Student: The target is a LytR/AlgR family transcriptional regulator from Eubacteriales: MKLICREGDVNLTKDNFVYAESELHYVSIWVLENDALQKYSLRITLDGLEKQITVSDIWRIHKSFLVNATYVKAIRRYGVNLTTGNILSVSRAKYNAIQQKYTEYNRKICK

The starting antibody Fv, numbered sequentially along each chain, is: VH: DVQLQESGPSLVKPSQTLSLTCSVTGDSVTSDEWSWIRKFPGNRLEYMGFVDYSGITDYNPSLKSRISITRDTSKNQYYLDLNSVTTEDTATYYCANEDGDYWGQGTLVTVSA VL: DIVLTQSPATLSVTPGNSVSLSCRASQSIEARLHWYQQKSHESPRLLIKYASTLMSGIPSRFSGSGSGTDFTLSINSVETEDFGMYFCQQSYGVILTFGGGTKLEIK

Tutor: All structures and binding outcomes here are computed predictions, not measurements.

Student: Will heavy tyrosine 53 to phenylalanine, heavy aspartate 101 to glutamate and light valine 94 to isoleucine let the binder engage the target more strongly?

Tutor: No, less strongly, by prediction. Originally, heavy Tyr53 rests against target Arg60, His62, Lys63 and Lys94, light Val94's backbone hydrogen-bonds to target Arg92, and heavy Asp101 makes no lasting contact. The mutant cannot be placed reliably, so the cause is unclear.

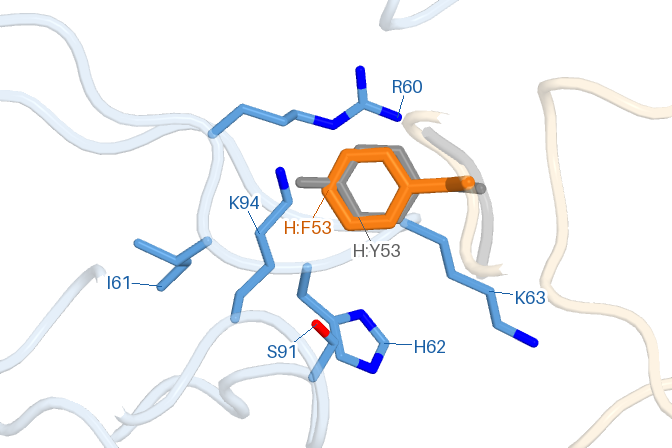
Heavy tyrosine 53 (gray) to phenylalanine (orange), with target residues including Arg60, His62, Lys63 and Lys94 (blue). The close-ups each come from a single predicted structure, whose polar contacts are dashed; the text counts only contacts that most of the models share.

Student: Suppose heavy serine 54 to arginine and light valine 94 to serine were present. Would this be a poorer binder?

Tutor: Yes, a far poorer one is predicted, with no dependable pose. Heavy Ser54 hydrogen-bonds to target Lys94, which may repel arginine, though the light swap could also contribute.

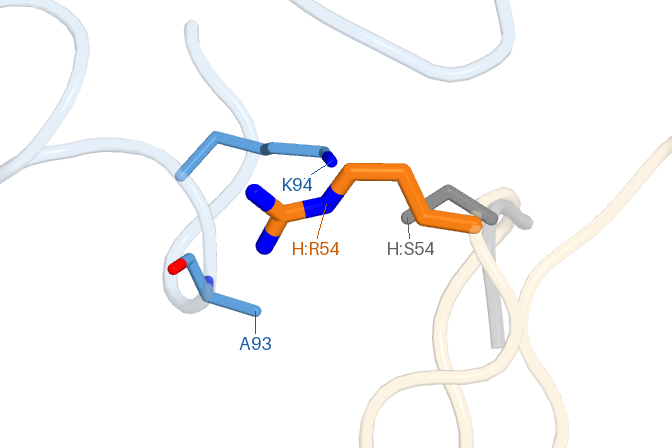
Heavy serine 54 to arginine, overlaid on the earlier pose, with target Ala93 and Lys94.

Student: Do heavy tyrosine 53 to arginine, serine 54 to tyrosine and asparagine 97 to serine disrupt association?

Tutor: Yes, predicted association is severely disrupted, and the new contacts are uncertain. Heavy Asn97 only grazes target Lys63, while heavy Tyr53 lies among basic target residues, plausibly poor neighbours for arginine.

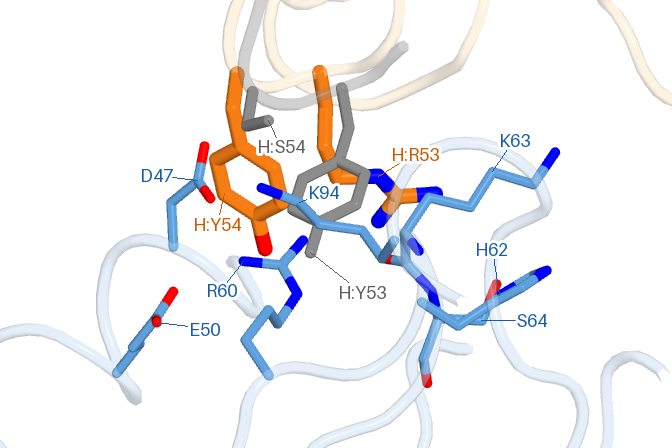
Heavy tyrosine 53 to arginine and serine 54 to tyrosine, overlaid on the earlier pose, with target Arg60, His62, Lys63 and Lys94.

Student: Will heavy serine 54 to aspartate strengthen engagement?

Tutor: No, it is modelled as about equally strong. The hydrogen bond to target Lys94 becomes a salt bridge, whose attraction may be offset by the cost of shedding water. The starting sequence remains the working design.

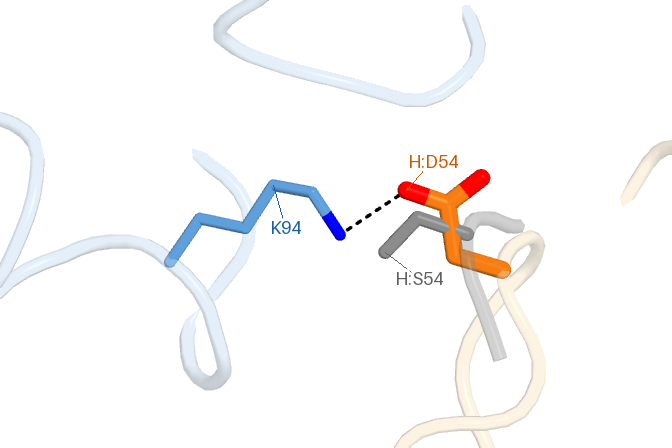
Heavy serine 54 to aspartate, with target Lys94.

Student: Suppose we have heavy tyrosine 53 to leucine and aspartate 99 to lysine. Is the binder poorer?

Tutor: Yes, much poorer in the prediction, and its placement is unsettled. Heavy Asp99 forms a salt bridge with target Lys63, so reversing its charge probably brings repulsion. The ring at heavy 53 is lost too.

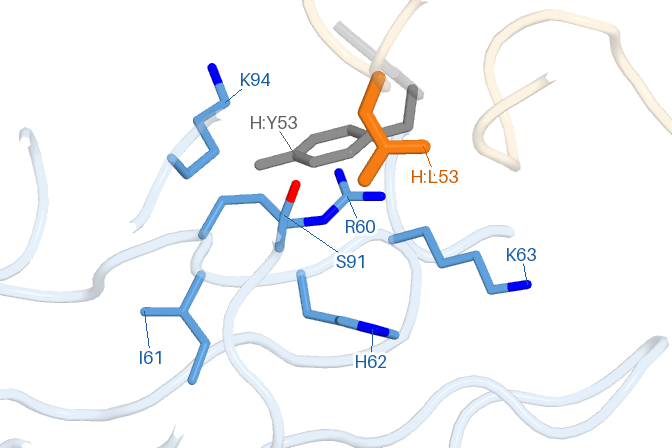
Heavy tyrosine 53 to leucine, overlaid on the earlier pose, with target Arg60, His62, Lys63 and Lys94.

Student: Do heavy aspartate 99 to tyrosine and light leucine 96 to isoleucine disrupt association?

Tutor: Yes, severe disruption is expected. One swap removes the acid paired with target Lys63, and the other reshapes a side chain lying against target Arg92. Without a trustworthy pose, either could be responsible.

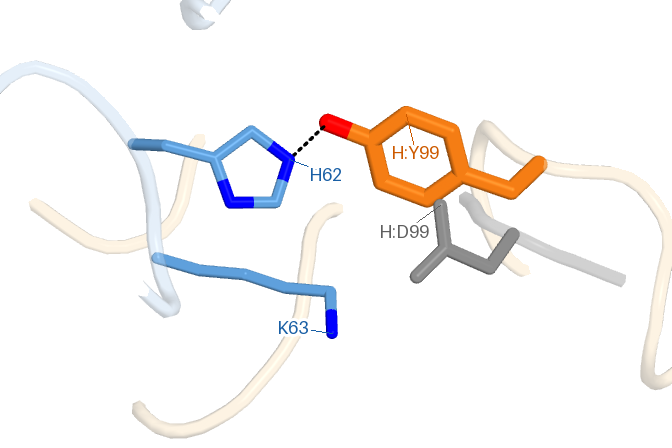
Heavy aspartate 99 to tyrosine, with target His62 and Lys63.

Student: Will heavy aspartate 58 to tyrosine let it engage more strongly?

Tutor: Yes, more strongly, as modelled. In CDR-H2, heavy Asp58 has no consistent partner, whereas tyrosine reaches target Ala93. Covering that small nonpolar side chain seems to outweigh losing heavy Glu33's hydrogen bond to target Ser91 and heavy Asp52's contact with target Ala93. This becomes the working design.

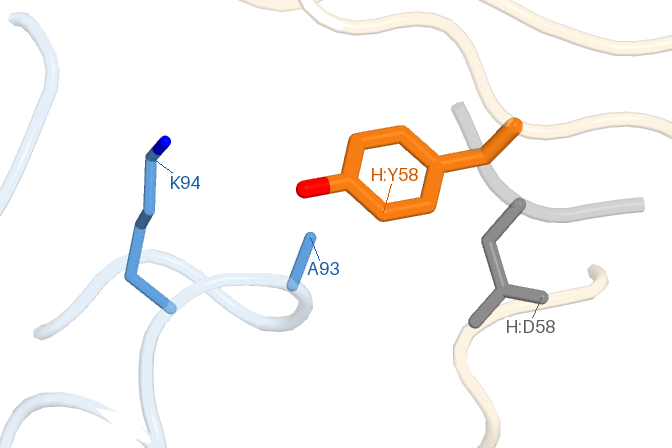
Heavy aspartate 58 to tyrosine, with target Ala93 and Lys94.

Student: Suppose heavy glutamate 98 to aspartate and light valine 94 to isoleucine are added. Is it a poorer binder?

Tutor: No, a better one is predicted, and both swaps are kept. The shorter CDR-H3 acid gives up packing against target Arg92 but retains the salt bridge. Light Ile94 preserves the backbone hydrogen bond to that arginine, and heavy framework Tyr47 gains a hydrogen bond to it, suggesting a better fit around its charged group.

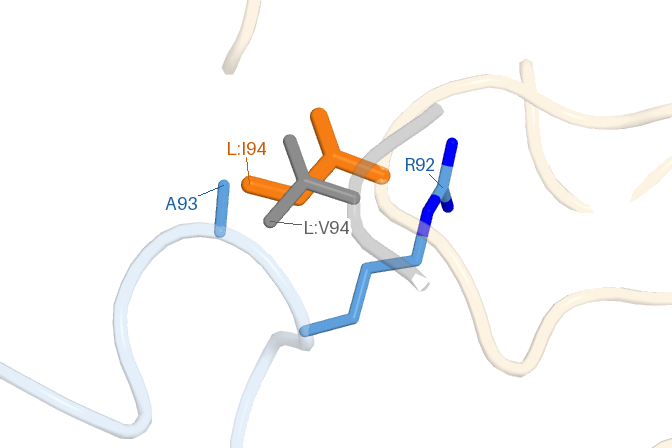
Light valine 94 to isoleucine, with target Arg92 and Ala93.

Student: Do heavy tyrosine 53 to aspartate and serine 54 to tyrosine disrupt association?

Tutor: Yes, computed association suffers greatly, and no clear pose emerges. Heavy Tyr53's broadly packed ring goes, along with the serine that bonds to target Lys94. Negative charge may be no substitute for a ring, even on this basic patch.

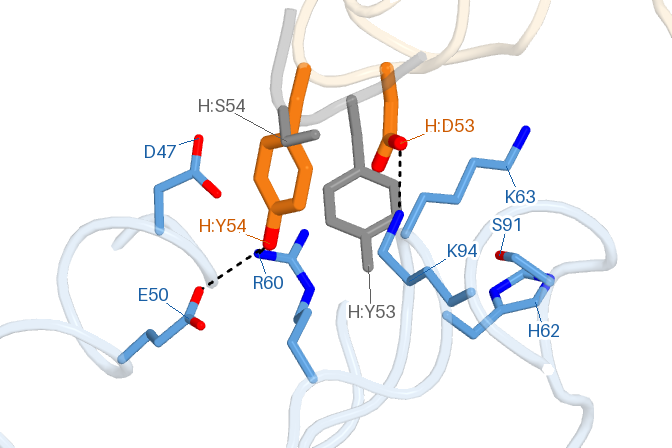
Heavy tyrosine 53 to aspartate and serine 54 to tyrosine, with target Arg60, His62, Lys63 and Lys94.

Student: Will light tyrosine 92 to arginine make engagement stronger?

Tutor: No, about the same strength is expected, so tyrosine stays. Both side chains lie against target Arg77. Arginine adds a hydrogen bond to target Tyr78 but brings its positive charge near target Arg77, and the effects may cancel.

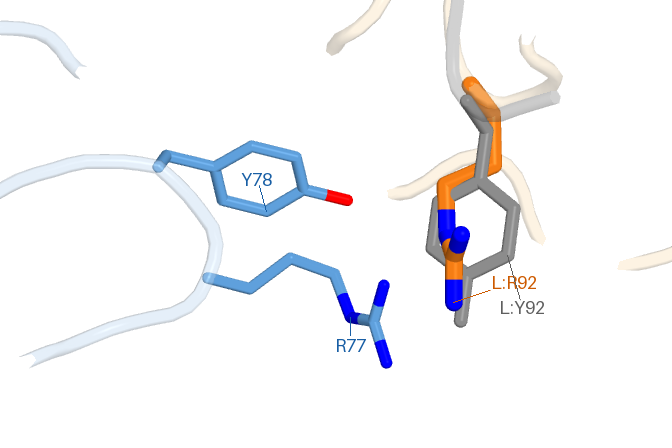
Light tyrosine 92 to arginine, with target Arg77 and Tyr78.

Student: Suppose the mutant has heavy aspartate 98 to tyrosine and light isoleucine 94 to glutamine. Is it poorer?

Tutor: Yes, far poorer by prediction, with its position in doubt. Both original residues hold target Arg92, through a salt bridge and a backbone hydrogen bond respectively. Losing the acid is a plausible cause, but it isn't isolated.

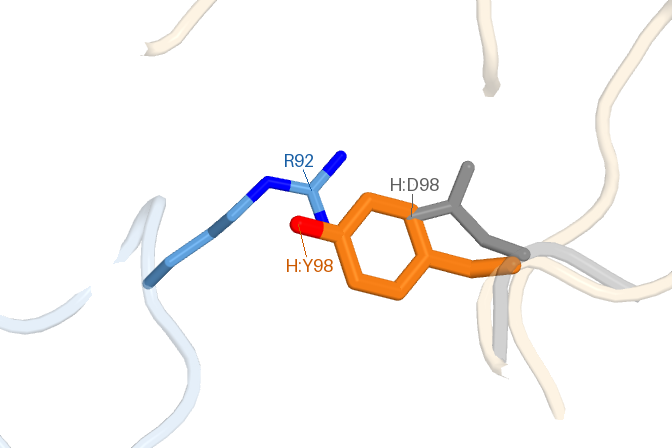
Heavy aspartate 98 to tyrosine, overlaid on the earlier pose, with target Arg92.

Student: Does reverting light isoleucine 94 to valine disrupt association?

Tutor: No, modelled association is essentially unaffected. Valine keeps the backbone bond to target Arg92 and touches target Ala93. This suggests the earlier paired gain comes mainly from heavy Asp98. The working design keeps isoleucine.

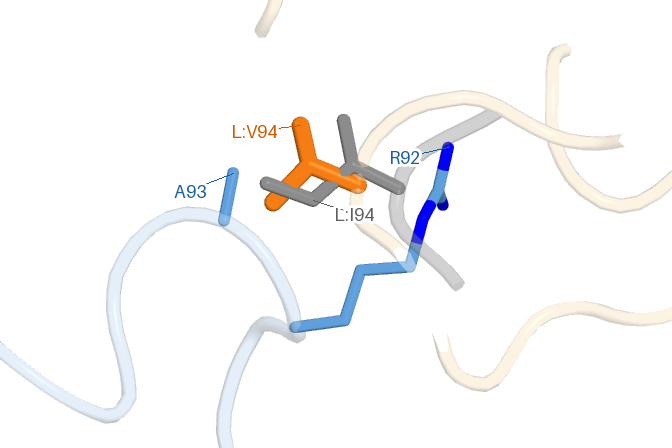
Light isoleucine 94 to valine, with target Arg92 and Ala93.

Student: Will heavy phenylalanine 50 to asparagine let it engage more strongly?

Tutor: No, far less strongly, the prediction says, and it offers no reliable pose. In the working design, heavy Phe50 sits against target Arg92. A small amide probably cannot replace the broad surface a ring offers arginine.

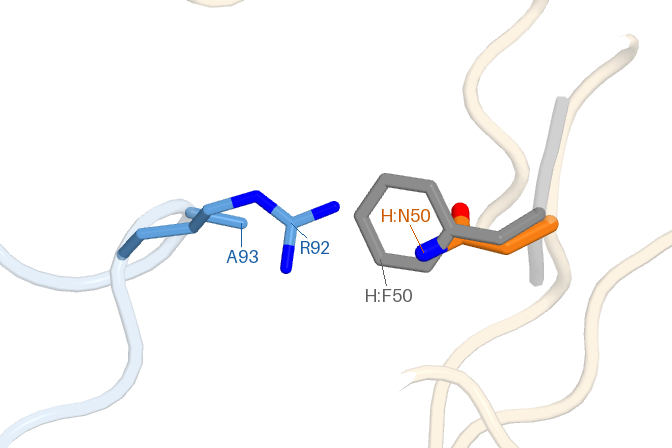
Heavy phenylalanine 50 to asparagine, overlaid on the earlier pose, with target Arg92 and Ala93.

Student: Suppose light arginine 32 to tyrosine were present. Would binding be poorer?

Tutor: Yes, predicted binding is much poorer. In CDR-L1, light Arg32 leans on target Tyr78. Tyrosine packs against target Arg77 and Tyr78 and hydrogen-bonds to their backbones, so the contacts don't explain the loss.

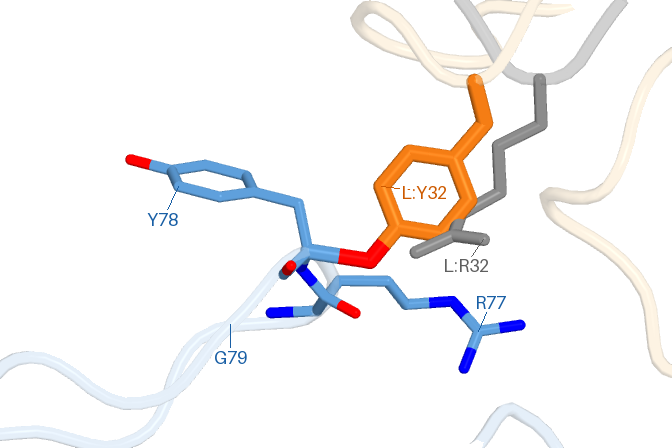
Light arginine 32 to tyrosine, with target Arg77, Tyr78 and Gly79.

Student: Do heavy glycine 26 to proline and phenylalanine 50 to serine disrupt association?

Tutor: Yes, sharply, in the model. Heavy Pro26 loses glycine's faint contact with target Leu24 and His25, and heavy Ser50 scarcely reaches target Arg92. The binder shifts, breaking heavy Asp52's salt bridge to target Lys94 and light Gly93's backbone bond to target Arg92. That fits a need for the ring, though proline may contribute.

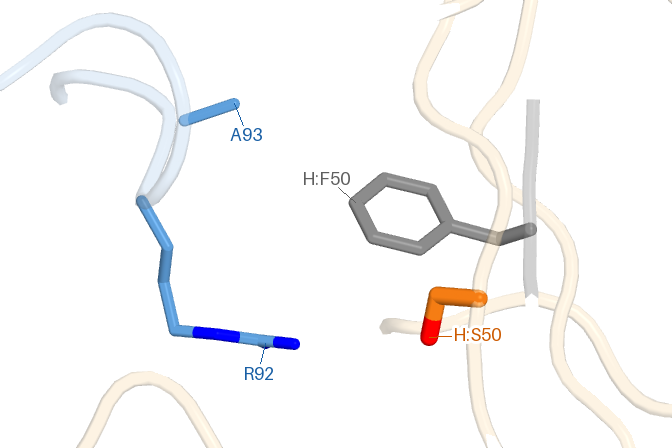
Heavy phenylalanine 50 to serine, with target Arg92 and Ala93.

Student: Will heavy serine 31 to glutamate, tyrosine 53 to phenylalanine and serine 54 to aspartate strengthen engagement?

Tutor: Yes, stronger engagement is predicted, and all three join the working design. In CDR-H1, heavy Ser31 merely brushes target Lys63. Glutamate packs against target Thr45 and Leu46, hydrogen-bonds to the backbone of the target's helical Leu46 and Asp47, and forms a salt bridge with target Arg60. Neighbouring heavy Thr30 gains contacts with target Asp47 and Arg60.

Heavy Phe53 keeps tyrosine's packing, and heavy Asp54 pairs with target Lys94. Glutamate's reach and charge are an appealing explanation, but no mutant tests that swap alone.

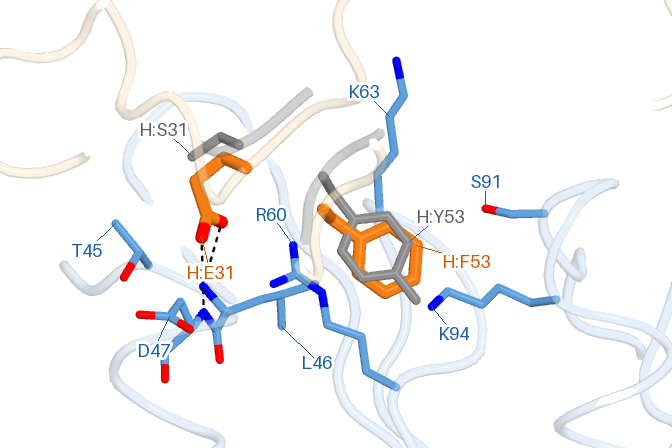
Heavy tyrosine 53 to phenylalanine and serine 31 to glutamate, with target Thr45, Leu46, Asp47, Arg60, Lys63 and Lys94.

Student: Suppose light tyrosine 92 to lysine and leucine 96 to threonine are added. Is the binder poorer?

Tutor: No, it is predicted to be about as good, and neither is kept. Light Lys92 loses tyrosine's packing with target Arg77 and Tyr78 and its backbone bond to the former, leaving like charges close. Light Thr96 hardly meets target Arg92, where leucine packs. Those contacts appear dispensable.

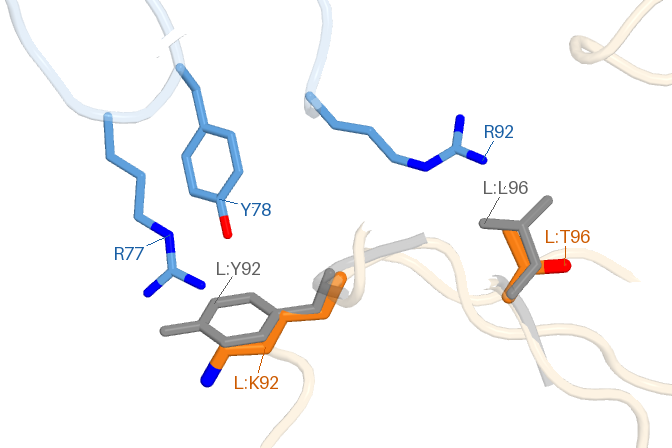
Light tyrosine 92 to lysine and leucine 96 to threonine, with target Arg77, Tyr78 and Arg92.

Student: Which design is best overall?

Tutor: The one carrying heavy Glu31, Phe53, Asp54, Tyr58 and Asp98 with light Ile94. It is predicted to bind far better than the start, with a confidently modelled interface: VH: DVQLQESGPSLVKPSQTLSLTCSVTGDSVTEDEWSWIRKFPGNRLEYMGFVDFDGITYYNPSLKSRISITRDTSKNQYYLDLNSVTTEDTATYYCANDDGDYWGQGTLVTVSA VL: DIVLTQSPATLSVTPGNSVSLSCRASQSIEARLHWYQQKSHESPRLLIKYASTLMSGIPSRFSGSGSGTDFTLSINSVETEDFGMYFCQQSYGIILTFGGGTKLEIK

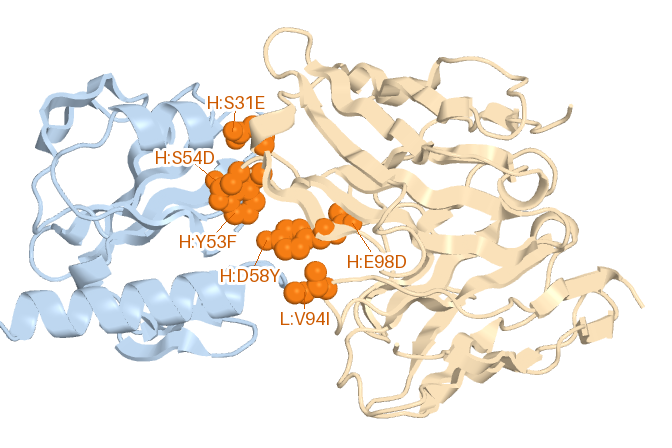
The final complex, with the target pale blue, the binder pale orange and the changed side chains as orange spheres.

Student: What does this target want from a binder?

Tutor: The predictions favor acids facing its basic residues: heavy Glu31 at target Arg60, heavy Asp32 and Asp99 at target Lys63, heavy Asp52 and Asp54 at target Lys94, and heavy Asp98 at target Arg92. They also favor rings: heavy Phe50 against target Arg92, heavy Tyr58 over target Ala93, and heavy Phe53 across target Arg60, His62, Lys63 and Lys94.

Light 94 bonds through its backbone and accepts valine or isoleucine, while light 92 and 96 tolerate some change. The predictions argue against tyrosine at light 32 and small polar residues at heavy 50. Less certainly, since those swaps come in combinations, they disfavor losing the ring at heavy 53, adding bulk at heavy 54, or removing the acids at heavy 98 and 99.